# Shaping a helical minibinder against an LXG domain protein

The target is an LXG domain-containing protein from *Planococcus halotolerans*, possibly just one domain of it.

Target sequence: MTGLEELNKKLSDLQSNANSISGQNSVPLNELFTRKFMESNTKGFTDISSFFDASPFVLEKQEDLNSIPADELDIYVSKNTLFNSWKEMLSKAGSEWTVKQLGL

The site comprises a helix near the target's N-terminus, the loop and short strand that follow it, and a helix near the C-terminus. Our 65-residue binder meets it with two helices and a short N-terminal strand.

Starting binder: DEIRGKIKEARKIILSIIILIIALLIFILEILERNAENEEDRRLLREIKDKAERLFVQFPEILNQ

All structures and outcomes here are computed, so every verdict on binding is a prediction from a modelled interface, not a measurement. Each mutant is built on, and compared with, the best design so far. Swapped residues always belong to the binder.

## The two binder helices

Glu30 to Ala, in the first helix, is predicted to improve binding. Neither side chain keeps contact with the target. Elsewhere, binder Lys6 gains a hydrogen bond to target Ser91, and binder Arg11 gains one to the backbone of target Ile21, so the benefit may be indirect. Ala30 is carried forward.

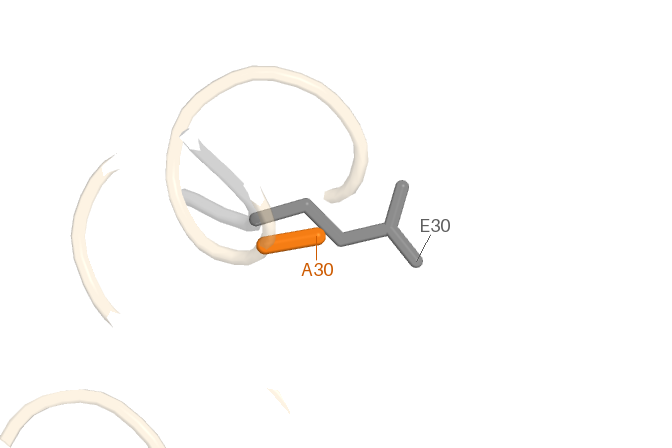
Glu30 to Ala, with the old side chain gray and the new one orange; target residues, blue in the close-ups, are too distant to appear here. The close-ups each come from a single predicted structure, whose polar contacts are dashed; the text follows the consensus of the predictions, so the two can differ.

Ile14 to Leu, in the same helix, ranks far worse. The isoleucine rests against target Ser95, Thr98 and Val99, whereas the mutant has no reliable bound arrangement. Both residues are equally large and similarly hydrophobic, so the position of the branch probably matters.

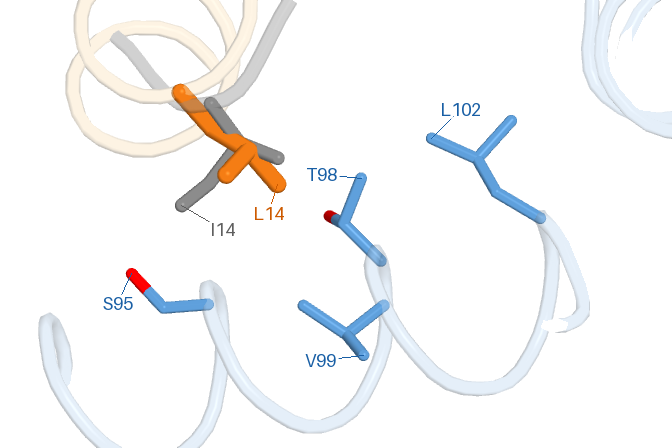
Ile14 to Leu beside target Ser95, Thr98, Val99 and Leu102.

With Asp1 to Ala, Leu45 to Met, Leu55 to Met and Gln65 to Gly together, the modelled interaction gets weaker. Leu45 had covered target Leu4, and Leu55 target Leu11 and Gln15. The mutant cannot be placed with confidence. Flexible methionines may fit less snugly, but no swap can be singled out.

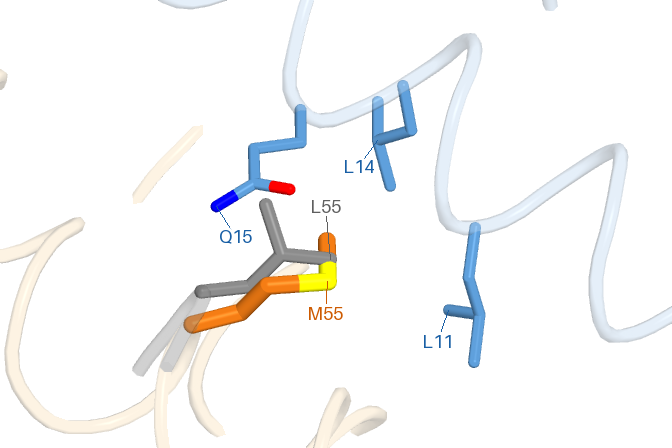
Leu55 to Met beside target Leu11, Leu14 and Gln15.

Ile18 to Val, in the first helix, ranks better. Isoleucine lies against target Leu104, while the shorter valine only grazes Leu14 and Leu104, and binder Lys6 loses its bond to target Ser91. These contacts do not explain the gain. Val18 joins Ala30 in the best design so far.

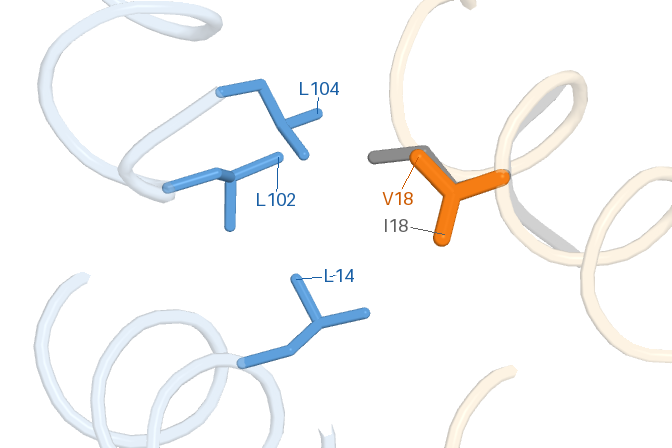
Ile18 to Val beside target Leu14, Leu102 and Leu104.

## Facing the target's N-terminal helix

Combining Leu25 to Ala, Leu45 to Lys, Leu55 to His and Gln65 to Thr is predicted to impair binding severely. The leucines had covered target Leu4, Leu7, Leu11, Leu14 and Gln15, and no trustworthy complex emerges without them. Lost hydrophobic packing is a likely cause, though the swaps cannot be separated.

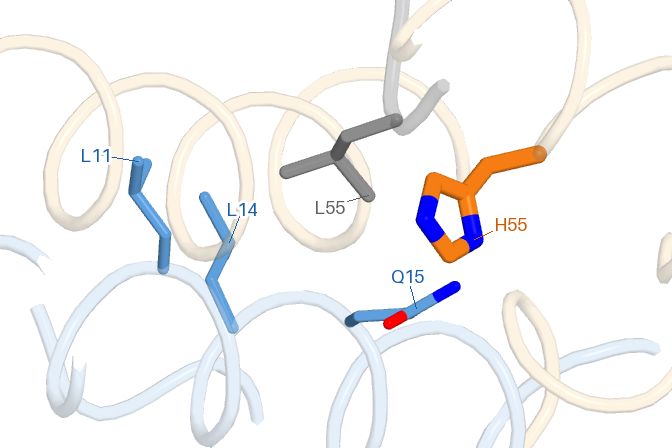
Leu55 to His, overlaid on the earlier design's pose, beside target Leu11, Leu14 and Gln15.

Leu25 to Arg, on its own, ranks far worse. Leucine nestles against target Leu7 and Leu11, and with arginine the binder finds no convincing placement. Burying a long, charged side chain among leucines is presumably too costly.

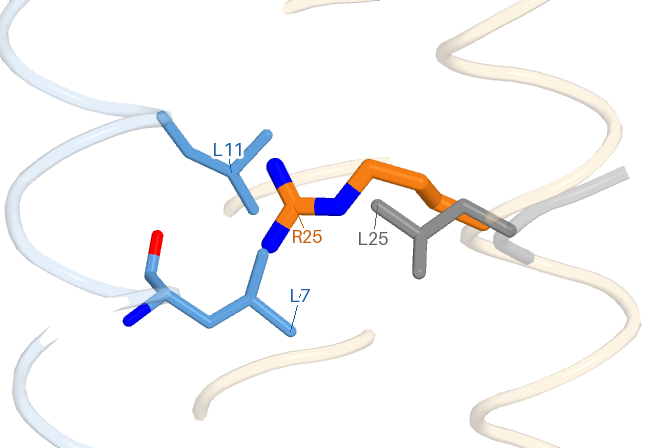
Leu25 to Arg, overlaid on the earlier design's pose, beside target Leu7 and Leu11.

Ile48 to Thr, in the second helix, leaves predicted binding about the same. Threonine still touches target Leu4, Leu7 and Asn8, and adds a hydrogen bond to Asn8, while binder Leu44 slips off target Leu4. The polar gain may offset poorer packing. Ile48 stays.

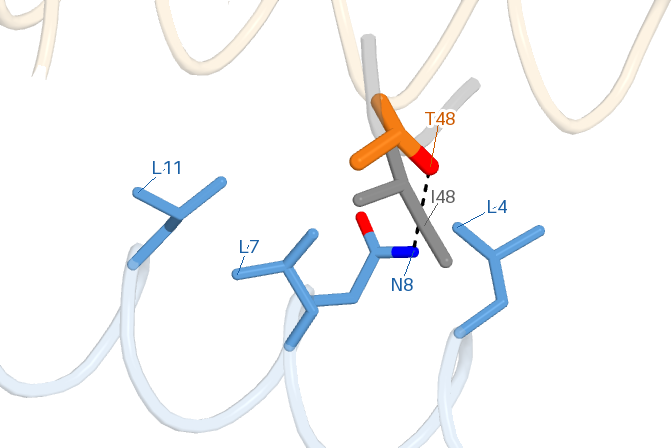
Ile48 to Thr beside target Leu4, Leu7, Asn8 and Leu11.

For Lys51 to Ile, a turn further along, the modelled interaction gets much weaker. Lysine lays its carbon chain on target Leu11 and hydrogen-bonds to Asn8 and Ser12. Isoleucine cannot make those bonds, which may be why the mutant has no dependable bound position.

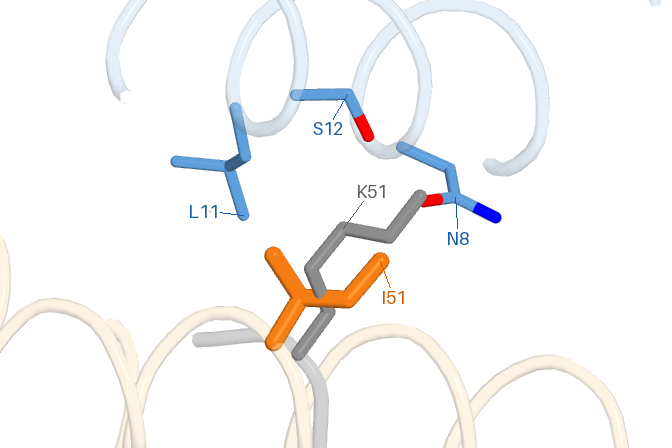
Lys51 to Ile beside target Asn8, Leu11 and Ser12.

## Facing the target's C-terminal helix

Asp1 to Glu, Ile14 to Thr, Leu15 to Met and Ile48 to Phe together rank far worse. Ile14 had met target Thr98 and Val99, Leu15 target Leu102, and Ile48 the N-terminal helix. The mutant's placement is uncertain. Position 14 is already known to be sensitive, but the bulky phenylalanine or the other swaps could also contribute.

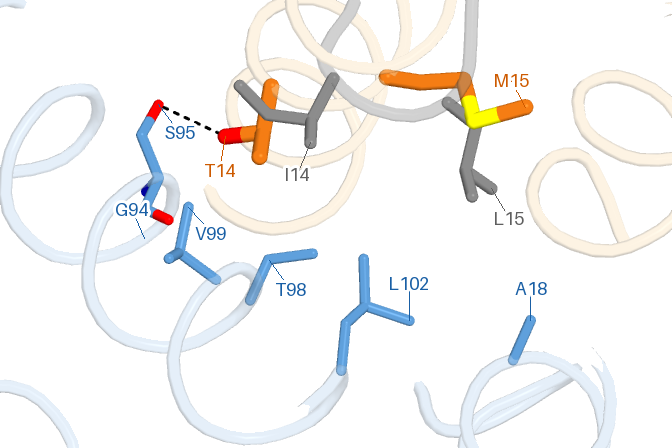
Ile14 to Thr and Leu15 to Met beside target Ala18, Gly94, Ser95, Thr98, Val99 and Leu102.

Ala10 to Gly, in the first helix, is predicted to improve binding greatly. Alanine's methyl group presses on target Gly94. Without it, the binder backbone hydrogen-bonds to target Ser95. Binder Ile3 also leaves target Leu90 and forms a backbone hydrogen bond with Leu29, while binder Glu2 settles on target Pro28.

Glycine usually destabilizes a helix, but here it seems to let the helices approach and the binder's N-terminus seat against the target strand. Gly10 is carried forward.

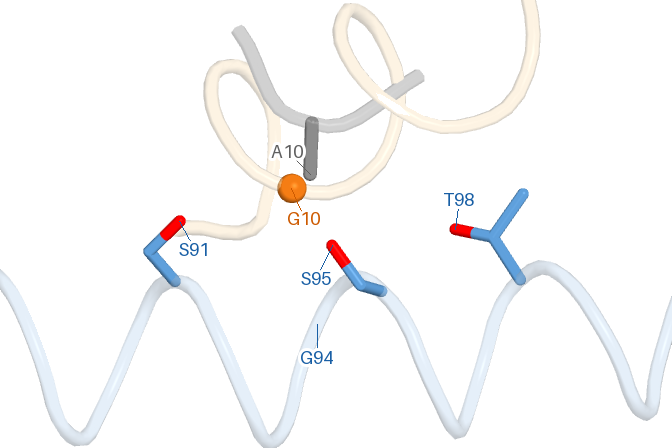
Ala10 to Gly beside target Ser91, Gly94, Ser95 and Thr98.

## Along the second helix and the chain ends

Ile48 to Leu ranks about the same. Leucine keeps the contacts with target Leu4, Leu7 and Asn8, although binder Leu44 loses target Leu4 and binder Glu47 loses its bond to Asn8. Branching apparently matters less here than at position 14. The swap is not kept.

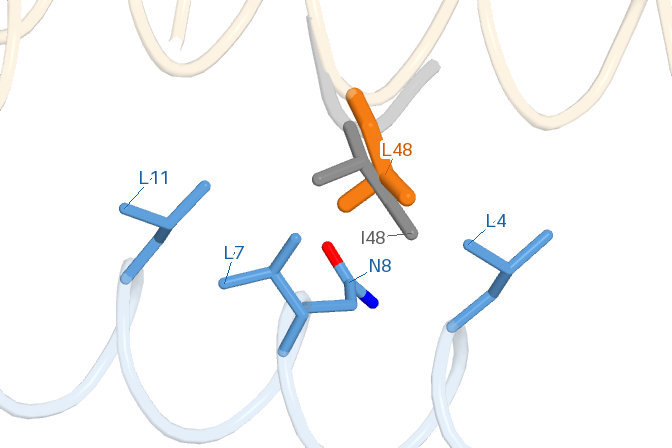
Ile48 to Leu beside target Leu4, Leu7, Asn8 and Leu11.

Gln65 to Asn, at the binder's C-terminus, makes little difference to predicted binding. Glutamine only brushes target Ser22, Gly23 and Asn25, and the shorter amide still brushes the latter two. There seems little to lose, and Gln65 remains.

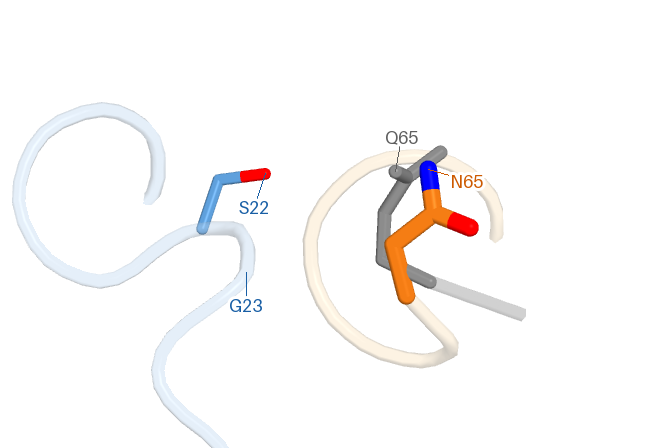
Gln65 to Asn beside target Ser22 and Gly23.

Ile7 to Val, early in the first helix, is predicted to impair binding sharply. Isoleucine fits among target Asn25, Val27, Leu32, Gly94 and Trp97, with its backbone bonded to that of Asn25. Valine holds only Leu32, and binder Ile3 loses its backbone bond to target Leu29. Losing one carbon probably leaves this pocket underfilled and unsettles the strand pairing.

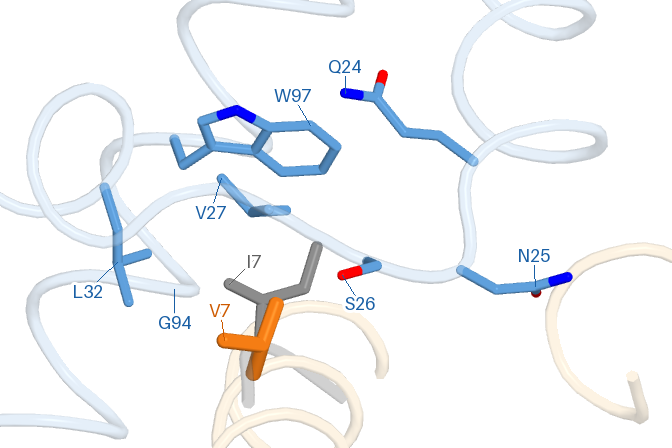
Ile7 to Val among target Gln24, Asn25, Ser26, Val27, Leu32, Gly94 and Trp97.

With Glu47 to Asp, in the second helix, the modelled interaction is essentially unchanged. Glutamate hydrogen-bonds to target Asn8, whereas the shorter aspartate makes no lasting contact. That bond appears dispensable, perhaps because water can replace it. Glu47 stays.

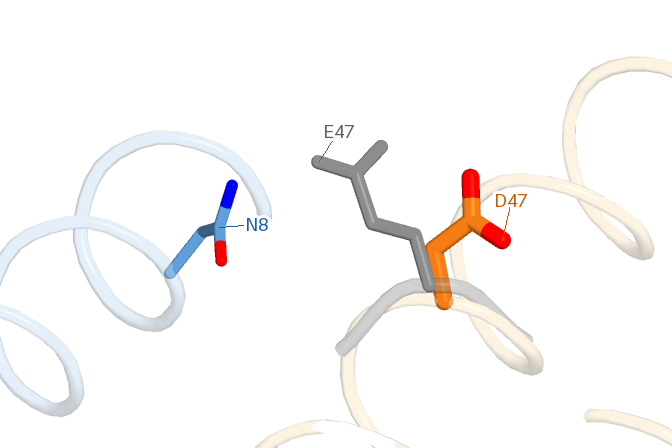
Glu47 to Asp beside target Asn8.

## Around target Leu4, Leu7 and Leu11

Ala52 to Tyr, in the second helix, ranks far worse. Alanine scarcely reaches target Leu11, and tyrosine lies against both Leu7 and Leu11. However, binder Leu25 loses target Leu11, Ile7 loses target Gly94, and Glu47 loses its bond to target Asn8. The ring probably acts as a wedge, making contacts at the expense of existing ones.

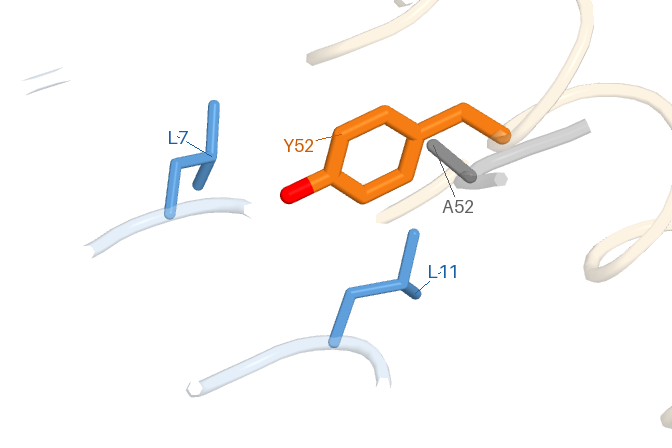
Ala52 to Tyr beside target Leu7 and Leu11.

Leu29 to Ile, in the first helix, has no clear effect on predicted binding. Either residue only skims target Leu7, so the shape of the side chain probably counts for little. Leu29 is retained.

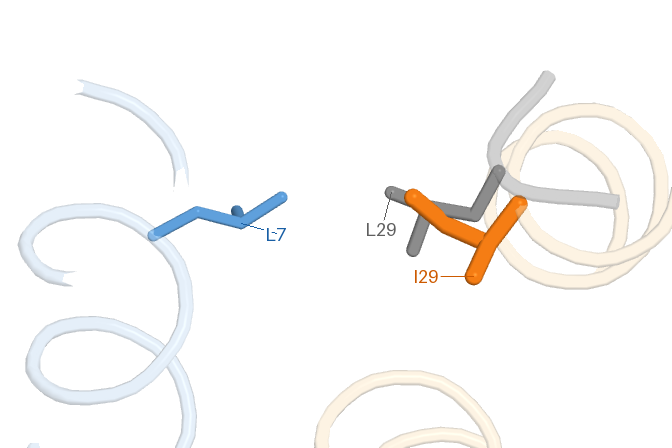
Leu29 to Ile beside target Leu7.

Leu44 to Ile, in the second helix, ranks about level. Both residues cover target Leu4, which seems to accept either shape. Binder Ile7 loses target Gly94 and Glu47 loses target Asn8, without evident cost. The best design so far keeps Leu44.

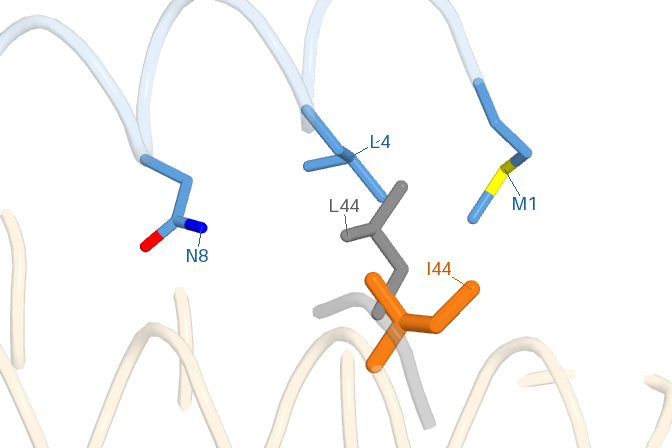
Leu44 to Ile beside target Met1, Leu4 and Asn8.

## The target strand and its neighbouring pocket

When Ile7 to Trp, Arg11 to Ala, Ile13 to Tyr and Leu55 to Gln are combined, the modelled interaction gets far weaker. Tryptophan occupies the pocket and reaches target Leu90, but the backbone bonds from binder positions 3 and 7 to target Leu29 and Asn25 disappear. Ala11 touches target Thr98 but lacks arginine's bonds to the backbone of Ile21 and Gln24.

Tyr13 stays marginal, and Gln55 trades packing on target Leu14 for a bond to the Leu11 backbone. Disrupted strand pairing would echo the Val7 result, though no single swap can be blamed.

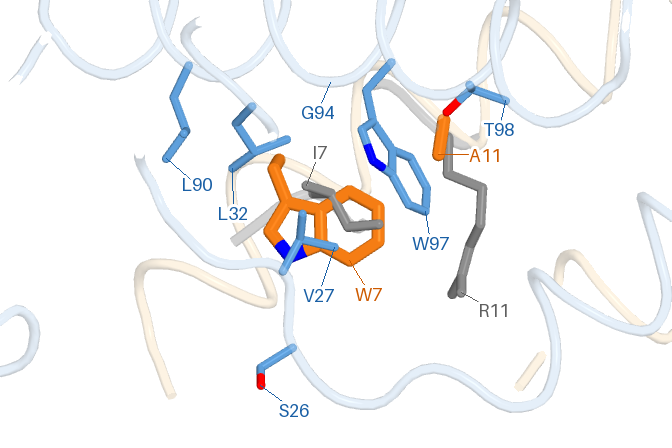
Ile7 to Trp and Arg11 to Ala among target Ser26, Val27, Leu32, Leu90, Gly94, Trp97 and Thr98.

Arg4 to Met, Lys6 to Asp, Ile48 to Val and Gln58 to Leu together are predicted to improve binding. Met4 gives up arginine's hydrogen bonds to target Ser26, yet still lies along Ser26, Val27 and Pro28 and keeps its backbone bond to Gln62. Asp6 is as peripheral as the lysine was, and Val48 preserves isoleucine's contacts. Leu58 loses a bond to target Gln15 and only lightly touches Gln15, Ala18 and Asn19.

Binder Lys8 and Lys51 gain packing on target Asn25 and Ser12, respectively. The contacts offer no clear explanation, and the credit belongs to the set. All four swaps are kept.

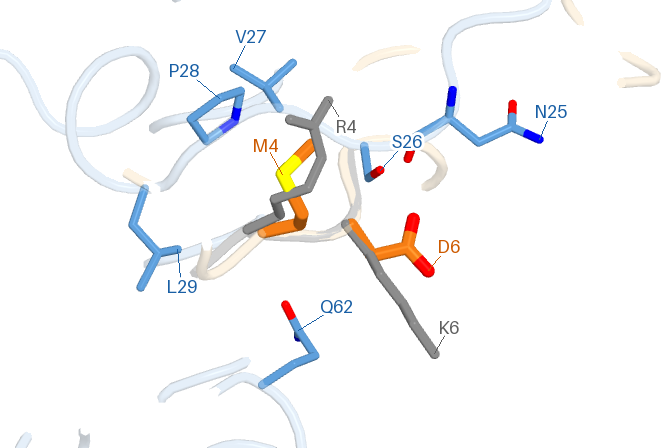
Arg4 to Met and Lys6 to Asp beside target Asn25, Ser26, Val27, Pro28, Leu29 and Gln62.

## The assembled interface

The best design overall carries Met4, Asp6, Gly10, Val18, Ala30, Val48 and Leu58. It ranks far better than the start, and its interface is predicted with confidence.

Final binder: DEIMGDIKEGRKIILSIVILIIALLIFILAILERNAENEEDRRLLREVKDKAERLFVLFPEILNQ

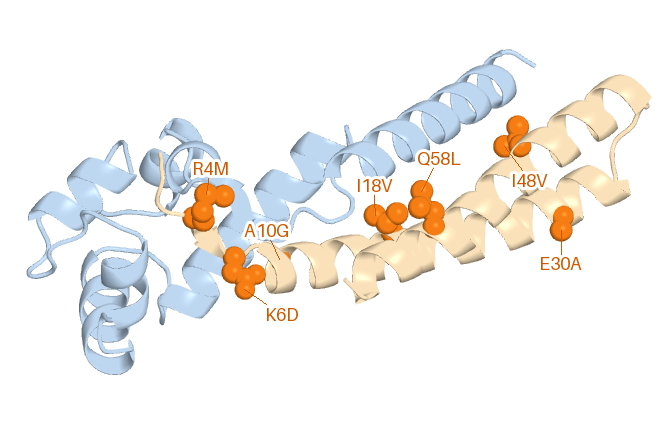
The final complex, with the target pale blue, the binder pale orange and side chains that differ from the start as orange spheres.

The predictions favor a binder whose backbone pairs with target Asn25, Val27 and Leu29 through positions 7, 5 and 3. Next to that strand, they favor isoleucine at 7 to fill the pocket by target Leu32 and Trp97, glycine at 10 against target Gly94 and Ser95, and isoleucine at 14 against target Thr98 and Val99.

Along the target's N-terminal helix, they favor leucine at 25 on Leu7 and Leu11, lysine at 51 to bond with Asn8 and Ser12, and a small residue at 52. Binder Arg11, Leu45 and Leu55 also hold contacts, but were changed only in combinations. Position 48 accepts several modest side chains, and conservative swaps at 29, 44, 47 and 65 matter little.

The changes to avoid, by these predictions, are shortening Ile7, reshaping Ile14, putting a charge at 25, removing the polar tip at 51, and crowding positions 10 or 52.